Mutating a nanobody against ribosomal protein uS8

The target is small ribosomal subunit protein uS8 from Candidatus Jorgensenbacteria, possibly a single domain of it: MYLNFLTKIKNARAAGRKTLRTGYGRMELAIAEELCQAGFLDKIELKGKPLKKELEIFLKGKRQIRGFKFFSKPSVKNYCGYRKLPSIKSGYGLLILSTSKGIKNGEMAKKEKVGGQLLFGVW

The starting binder is a 124-residue nanobody, numbered sequentially rather than by an antibody scheme: DVQLVESGGGLVHPGGSLRLSCAASGRTSGYKFMGWFRQAPGKDREFVAAISSNAYLMYYADSVQGRFTISRDNDKNSVYLQMNSLKPEDTAVYYCAAFRGPDFDSEYVPDAYWGRGTQVTVSS

The two are predicted to dock like this:
Amino acid sequence: MYLNFLTKIKNARAAGRKTLRTGYGRMELAIAEELCQAGFLDKIELKGKPLKKELEIFLKGKRQIRGFKFFSKPSVKNYCGYRKLPSIKSGYGLLILSTSKGIKNGEMAKKEKVGGQLLFGVW
Amino acid sequence: DVQLVESGGGLVHPGGSLRLSCAASGRTSGYKFMGWFRQAPGKDREFVAAISSNAYLMYYADSVQGRFTISRDNDKNSVYLQMNSLKPEDTAVYYCAAFRGPDFDSEYVPDAYWGRGTQVTVSS
């Protein structure tokens, strides 16, 4: 589910699109917010009625997306404790994981001492 | 404990522009959203726009999409609504609100703080 979302972002950026419209999901929104905060995306707009929302994602952040590393897929889940969270590109990149406290970047997960399912790295 | 003061309302011709401001004071922590609602005489209050505290997430009513832009300046604890291409149907009292989550409708915003409102009139 989130893998399709990331693939849409990757493809839309490769096509030179300024925005991407996609279906609303809490996980997708949380991932997009982390990407915005890290500078990979510009901003997010919610569209539609409150019960039938879509996301419009403005793709041109201050940082270029140079690559993704995917840790989990539908059939294979990678869980990691907070003490063993991997570094992405020696700290240059951003790690995103799913925790009991929601979607977190790796730095915040370490600070809050919470591990989770590794989702992806981006740089 | 949050106080909201709106400004920037007025009279404009159709097609004109206005910029509303809302200054917040008090304890704003825990209120992820600030935004705007409006109420025309004899009508129910309706949602206009909202922006998250980190300013990366915006939400617009369909009726204002593409014409209105919400923004915020966290250093001044203020939220702005730039209203372009104004129509007579935009005539209303505009209320600033601070609230916790996106789970609201045009009539119900639980645990919200409200400003006193600013009048916007669009007429020939």
């Amino acid at each position: 589910m989130y893998l399709n979302f990331l693939t849409k972002i990757k493809n839309a950026r490769a096509a030179g699109r300024k925005t991407l419209r996609t279906g609303y999901g809490r996980m997708e929104l949380a991932i997009a917010e982390e990407l915005c905060q890290a500078g990979f995306l510009d901003k997010i707009e919610l569209k539609g009625k409150p019960l039938k929302k879509e996301l419009e994602i403005f793709l041109k952040g201050k940082r270029q997306i140079r690559g993704f590393k995917f840790f989990s897929k539908p059939s294979v889940k990678n869980y990691c404790g907070y003490r063993k969270l991997p570094s992405i590109k020696s700290g240059y990149g951003l790690l995103i994981l799913s925790t009991s406290k929601g979607i977190k970047n790796g730095e915040m997960a370490k600070k809050e001492k919470v591990g989770g399912q590794l989702l992806f790295g981006v740089w | 404990d949050v106080q909201l003061v709106e400004s920037g309302g007025g009279l404009v011709h159709p097609g004109g522009s206005l910029r509303l401001s809302c200054a917040a004071s008090g304890r704003t922590s825990g209120y992820k959203f600030m935004g705007w609602f409006r109420q025309a005489p004899g009508k129910d209050r309706e949602f206009v726009a909202a922006i998250s505290s980190n300013a990366y997430l915006m939400y617009y009513a369909d009726s204002v999409q593409g014409r209105f832009t919400i923004s915020r300046d966290n250093d001044k604890n203020s939220v702005y609504l730039q209203m372009n291409s104004l129509k007579p149907e935009d005539t209303a009292v505009y209320y600033c609100a601070a609230f916790r989550g996106p789970d609201f409708d045009s009539e119900y915003v639980p645990d919200a703080y409200w400003g006193r409102g600013t009048q916007v009139t669009v007429s020939s």

The site on the target combines a helical face (Leu29, Glu33, Cys36, Gln37), a strand from Asp42 to Lys47, and loops carrying Tyr24 and Gly48 to Lys53. The nanobody's CDR2 pairs with the strand through backbone hydrogen bonds, while its Lys32 in CDR1 reaches the helix. Every structure and binding outcome here is computed, not measured. Each mutant is made from the working design, the best so far, and compared with it. Mutations always refer to the binder.

The first mutant changes CDR2 with Asn54→Asp, Tyr56→Asp and Leu57→Glu. Asn54 grazes the target's Glu33, Tyr56 lies against Cys36 and Gln37 with its backbone bonded to Ile44, and Leu57 sits among Leu29, Ile44 and Leu46. This variant is predicted to bind far less tightly and cannot be placed reliably. Carboxylates probably suit neither the hydrophobic patch nor the acidic Glu33 beside it.

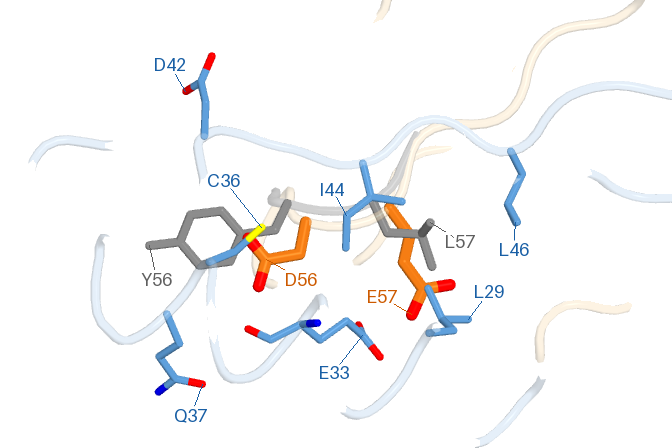
Tyr56→Asp and Leu57→Glu laid onto the earlier pose near Leu29, Glu33 and Ile44, with old side chains gray, new ones orange and target residues blue. The close-ups each come from a single predicted structure, whose polar contacts are dashed; a bond that most other predictions lack is treated as absent in the text.

Tyr56→Gly and Leu57→Ser revisit those contacts, together with Phe104→Leu in CDR3, where the ring just reaches the target's Pro50. After these mutations, the binder likely binds much more loosely, again with an uncertain position. Trimming both CDR2 side chains presumably leaves little to bury against the target.

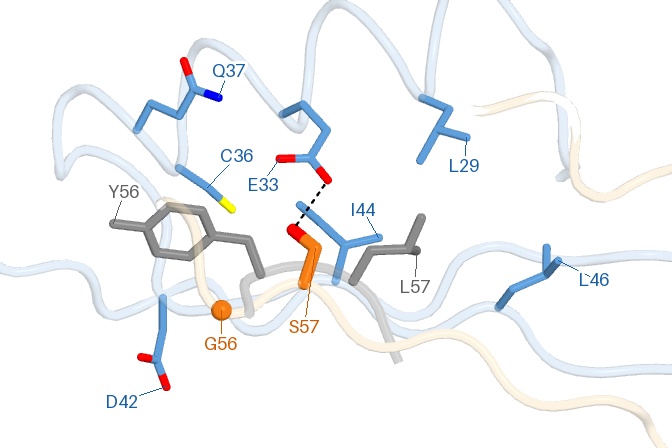
Tyr56→Gly and Leu57→Ser near the target's Leu29, Cys36, Ile44 and Leu46.

Next come Thr28→Ile, Met58→Leu and Asp111→Tyr. Only Met58 holds a steady contact, pairing its backbone with the target's Ile44 and Leu46. The mutant performs like the working design in the prediction and is not kept. Leu58 preserves the pairing and touches Lys43, the other new residues stay clear, and the binder's Tyr59 loses a hydrogen bond to Gly48. Backbone pairing plausibly accepts either side chain.

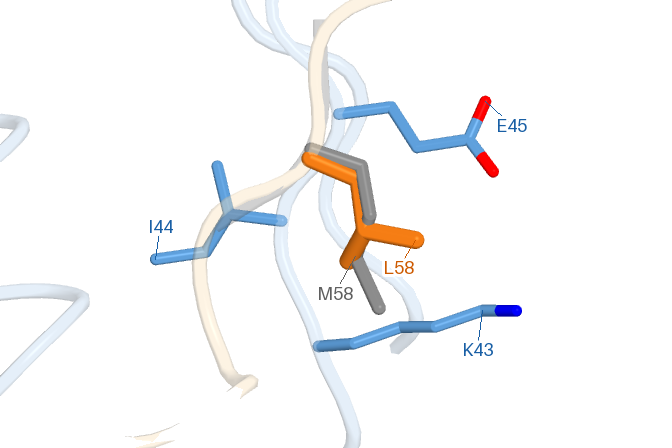
Met58→Leu beside the target's Lys43, Ile44 and Glu45.

Tyr56→Pro, Tyr59→Arg and Phe104→Ser remove the rings that meet the target's Cys36 and Gln37, Leu46, and Pro50, respectively. This variant loses on predicted affinity, and its placement is unreliable. Proline lacks an amide hydrogen and may disturb the strand pairing, though the other mutations could contribute.

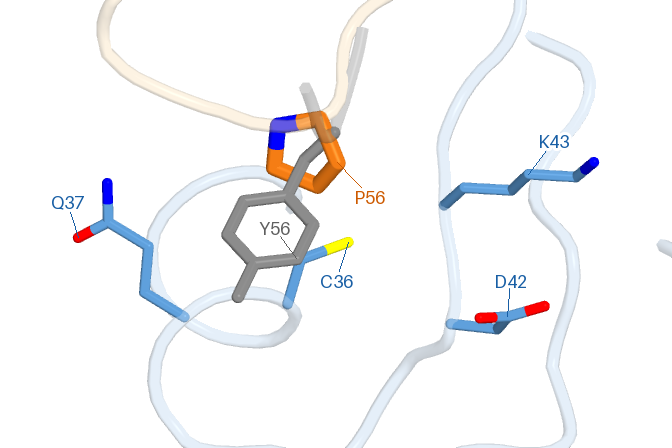
Tyr56→Pro beside the target's Cys36, Gln37 and Asp42.

Met58→Leu returns with Lys32→Arg and Ala112→Pro. Lys32 forms a salt bridge with the target's Glu33, and Ala112 has no lasting contact. When these are introduced, predicted binding improves, and the mutant becomes the working design. Arg32 keeps the bridge, Leu58 again touches Lys43, Pro112 stays off the target, and the binder's Gln65 gains a hydrogen bond to Glu45. Since Leu58 appeared in a tie earlier, a better-fitting arginine or a stiffer CDR3 may be responsible.

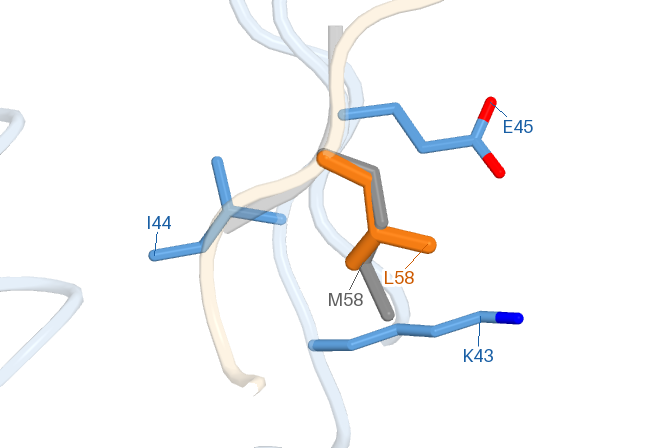
Met58→Leu against the target's strand at Lys43 to Glu45.

Arg32→Gln neutralizes the partner of Glu33, while Tyr56→Phe and Tyr59→Phe take the hydroxyls off the rings lying on Cys36 and Leu46. With these, predicted affinity falls. Both phenylalanines keep the tyrosines' contacts, but Gln32 lets go of the target, making the missing salt bridge the likeliest cause.

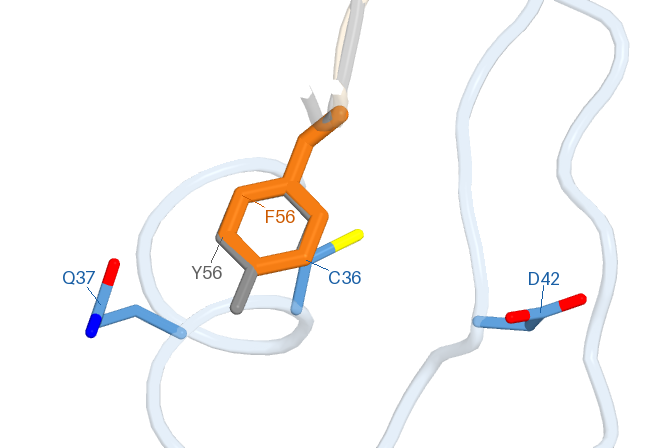
Tyr56→Phe near the target's Cys36, Gln37 and Asp42.

Tyr56→Gln and Tyr59→Asn replace the same rings with amides. This variant is expected to bind about as tightly as the working design, which stays. Gln56 still touches the target's Cys36 and hydrogen-bonds to the backbone of Cys36, Gln37 and Asp42, while Asn59 touches Leu46 and bonds to Lys53. The binder's Tyr60 and Gln65 lose contacts along the strand, so gains and losses may cancel. Neither ring seems essential.

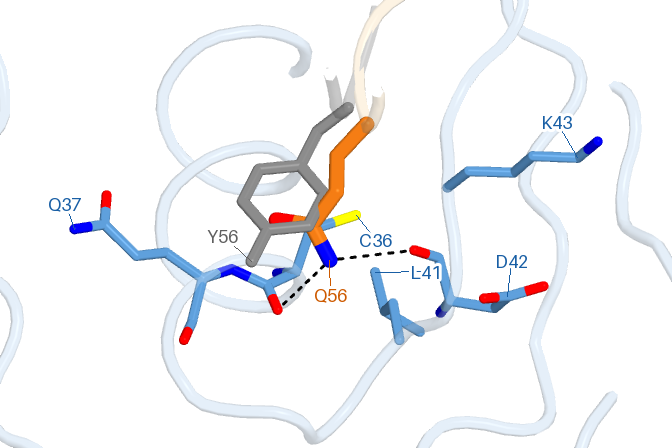
Tyr56→Gln among the target's Cys36, Gln37, Leu41 and Asp42.

Ser52→Thr alters a CDR2 residue with no steady contact, and Tyr56→Val shrinks the one lying on Cys36 and Gln37. After this pair, the binder likely binds much tighter, and both are carried forward. Val56 keeps Cys36 and the backbone bond to Ile44, and Thr52 brushes Glu33. The binder's Tyr60 now pairs with the backbone of Leu46 and its Asp62 meets Gly48, although Gln65 loses its hydrogen bonds. Beta-branched residues favor extended backbones, so either or both may help lengthen the strand pairing.

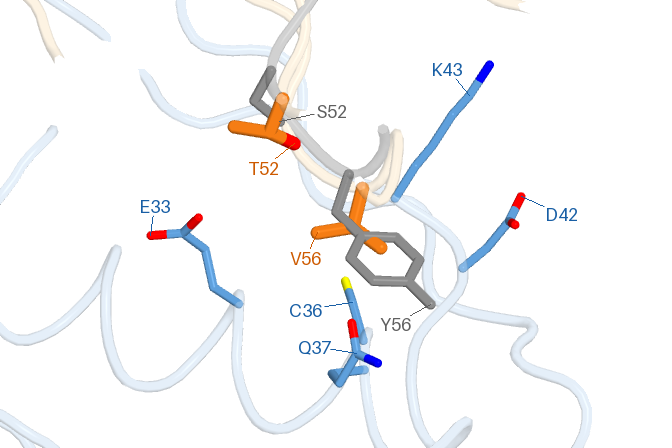
Ser52→Thr and Tyr56→Val near the target's Glu33, Cys36 and Gln37.

Tyr31→Phe changes a CDR1 residue that stays off the target, and Phe104→Val replaces a ring now resting on the target's Leu29 and Leu46. The mutant greatly underperforms the working design in the prediction. Val104 retains Leu46 and makes a backbone hydrogen bond to Lys53, but leaves Leu29, and the recent Tyr60 and Asp62 contacts disappear. Either mutation might have shifted the binder.

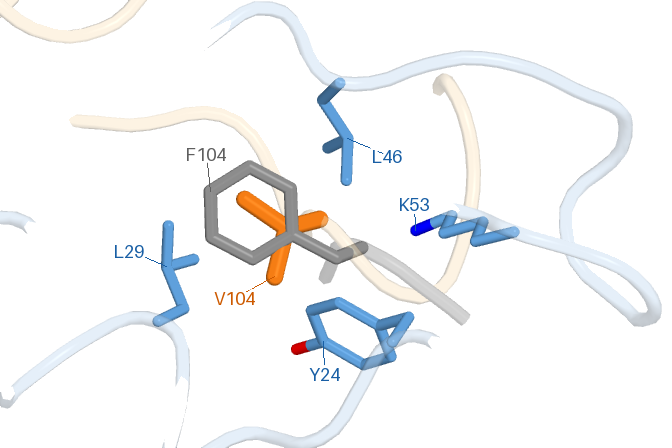
Phe104→Val among the target's Tyr24, Leu29, Leu46 and Lys53.

Phe104→Val comes up again with Gly101→Asn and Pro102→Ile, at CDR3 positions that make no steady contact. This variant wins on predicted affinity by a wide margin and becomes the working design. Val104 nestles among the target's Tyr24, Leu46 and Lys53, and the binder's Asp62 gains a salt bridge to Lys49. Asn101 and Ile102 stay off the target, but replacing glycine and proline may reshape the loop so that valine fits. The same valine thus fares very differently depending on its company.

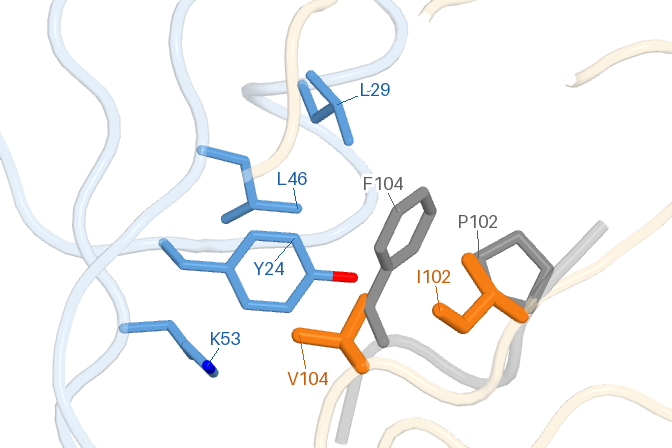
Pro102→Ile and Phe104→Val near the target's Tyr24, Leu46 and Lys53.

Leu57→Ala shortens the side chain against the target's Leu29 and Ile44, and Val104→Glu puts a charge among Tyr24, Leu46 and Lys53. When they are introduced, predicted binding declines steeply and no dependable binding mode emerges. Losing hydrophobic contact in both places probably outweighs any attraction to Lys53.

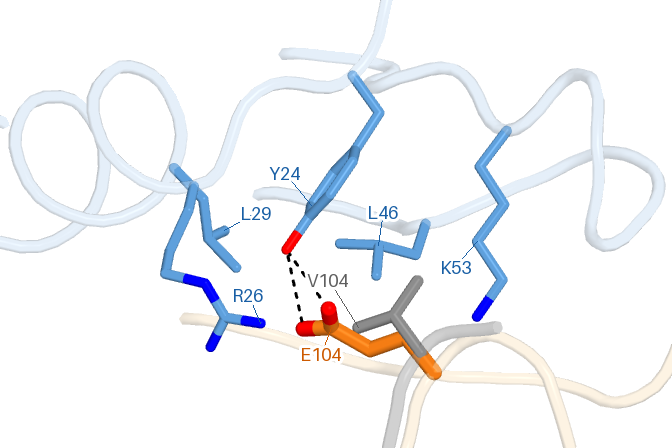
Val104→Glu near the target's Tyr24, Arg26, Leu46 and Lys53.

Val56→Phe, Tyr59→Glu and Val104→Leu change residues touching Cys36, Leu46 and the Tyr24 patch, respectively. With them, predicted affinity falls sharply. Phe56 reaches Gln37 and Glu59 forms a salt bridge with Lys53, but Leu104 loses Lys53. The binder also gives up Asn54's hydrogen bond to Gln37, Tyr60's backbone pairing and Asp62's contact with Gly48. The bulkier residues may push CDR2 out of position, at a cost the new bridge does not repay.

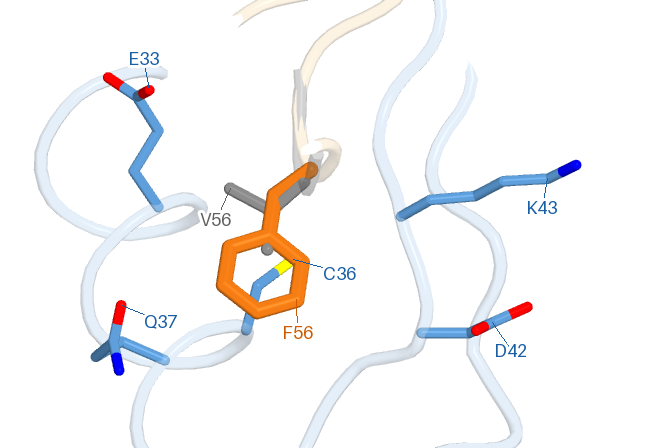
Val56→Phe beside the target's Glu33, Cys36 and Gln37.

Arg32→His replaces the partner of Glu33, and Leu57→Phe enlarges the residue on Leu29 and Ile44. This variant is predicted to bind far less tightly. Phe57 additionally reaches Leu46, and the binder's Asp105 pairs with Arg26, but His32 detaches and the Asp62–Lys49 bridge breaks. The lost charge pairs, perhaps with crowding by the ring, seem to matter more than the gains.

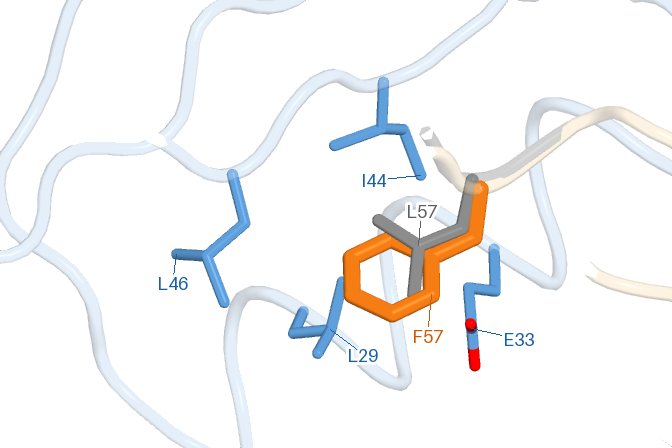
Leu57→Phe among the target's Leu29, Ile44 and Leu46.

Asn54→Trp replaces the hydrogen-bond partner of the target's Gln37, and Val104→Ile adds a carbon in the Tyr24 patch. Afterwards, the binder likely binds much more loosely. Ile104 keeps the valine's contacts, whereas Trp54 only skims Gln37. That points toward the lost hydrogen bond or the indole's bulk, without clearing the isoleucine.

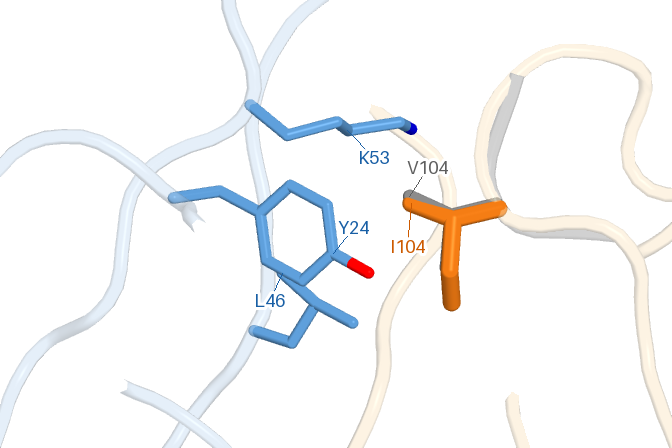
Val104→Ile against the target's Tyr24, Leu46 and Lys53.

Arg32→Pro, Tyr59→Trp and Asp105→Gly affect the bridge to Glu33, the ring on Leu46 and a light touch on Pro50 and Leu51. The mutant is computed to perform far below the working design. Trp59 stays on Leu46 and Gly105 still grazes Pro50, but Pro32 makes no lasting contact. The salt bridge is again a suspect, as is altered loop geometry.

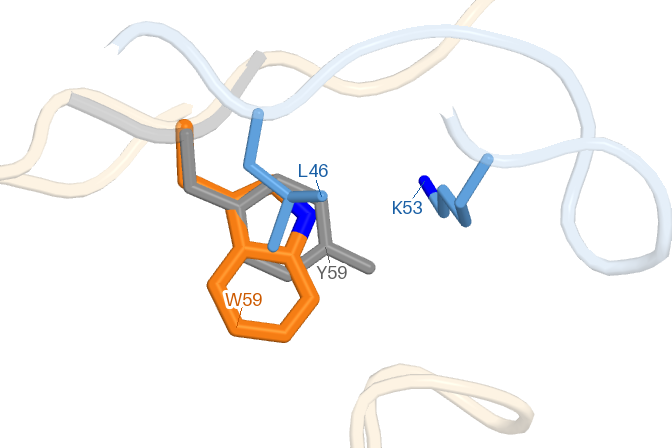
Tyr59→Trp beside the target's Leu46 and Lys53.

Val104→Pro, Ser106→Thr and Tyr108→Arg all fall in CDR3, and of these positions only 104 steadily touches the target, at Tyr24, Leu46 and Lys53. This variant ties on predicted affinity and is not adopted. Pro104 keeps only Tyr24, and the others remain clear. The contacts do not explain the tie, though proline's compact, nonpolar ring may be an adequate stand-in.

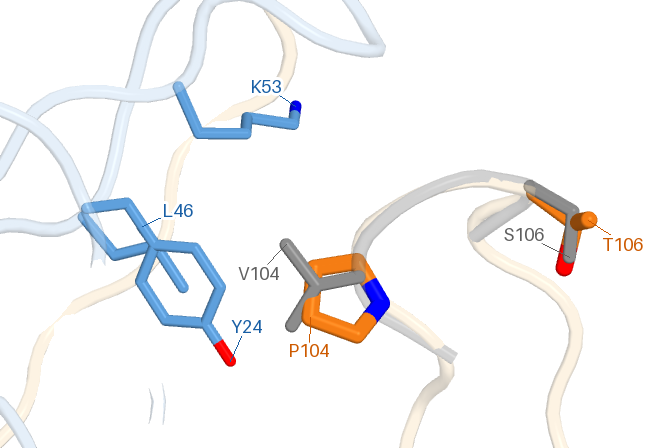
Val104→Pro and Ser106→Thr near the target's Tyr24, Leu46 and Lys53.

Leu57→Met changes the residue on Leu29 and Ile44, while Glu107→Arg reverses a CDR3 charge paired with the target's Lys53. When both are introduced, predicted binding declines heavily and the binder's position becomes uncertain. Arginine would be expected to repel Lys53, and flexible methionine may fit the patch less well than leucine.

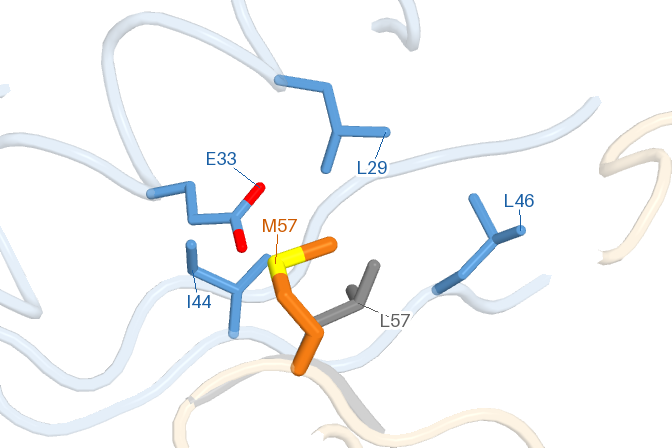
Leu57→Met near the target's Leu29, Ile44 and Leu46.

Arg32→Thr and Val56→Asp change the partners of the target's Glu33 and Cys36. With this pair, predicted affinity drops a long way. Thr32 leaves the target, and Asp56, though keeping Cys36 and the backbone bond, brings a negative charge close to Glu33. The Asn54–Gln37 and Asp62–Lys49 links also go. Trading attraction for repulsion at Glu33 is the likely reason.

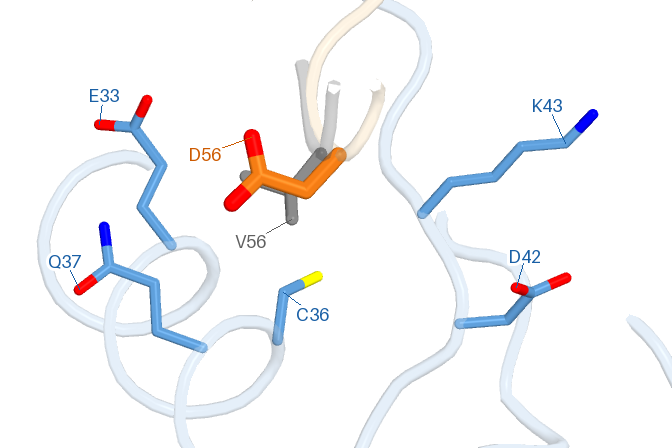
Val56→Asp near the target's Glu33, Cys36 and Asp42.

The best design carries Lys32→Arg, Ser52→Thr, Tyr56→Val, Met58→Leu, Gly101→Asn, Pro102→Ile, Phe104→Val and Ala112→Pro. Its interface is modelled with confidence, and it is predicted to bind far more tightly than the starting nanobody: DVQLVESGGGLVHPGGSLRLSCAASGRTSGYRFMGWFRQAPGKDREFVAAITSNAVLLYYADSVQGRFTISRDNDKNSVYLQMNSLKPEDTAVYYCAAFRNIDVDSEYVPDPYWGRGTQVTVSS

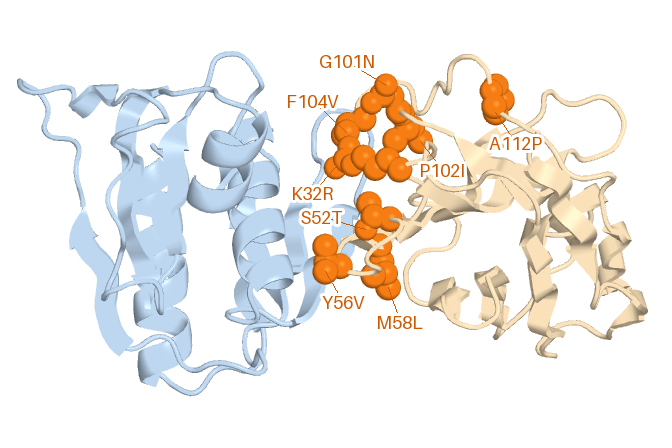
The final complex, with the target pale blue, the binder pale orange and side chains that differ from the start as orange spheres.

For this target, the predictions favor a binder whose residues 56 to 60 pair backbone to backbone with Ile44 and Leu46, with compact nonpolar side chains alongside: valine at 56 against Cys36, leucine at 57 against Leu29 and Ile44, and, in a suitable CDR3 loop, valine at 104 among Tyr24, Leu46 and Lys53. Positions 58 and 59 look more forgiving. Around that core they favor arginine at 32 for the target's Glu33, asparagine at 54 for Gln37, and acids at 62 and 107 for Lys49 and Lys53.

They argue against giving up the positive charge at 32, placing acids near Glu33 or in the hydrophobic patches, adding bulk at 54, and putting a positive charge opposite Lys53. Every mutant that replaced Leu57 also fared far worse. Because mutations always came in groups, each of these preferences is an inference.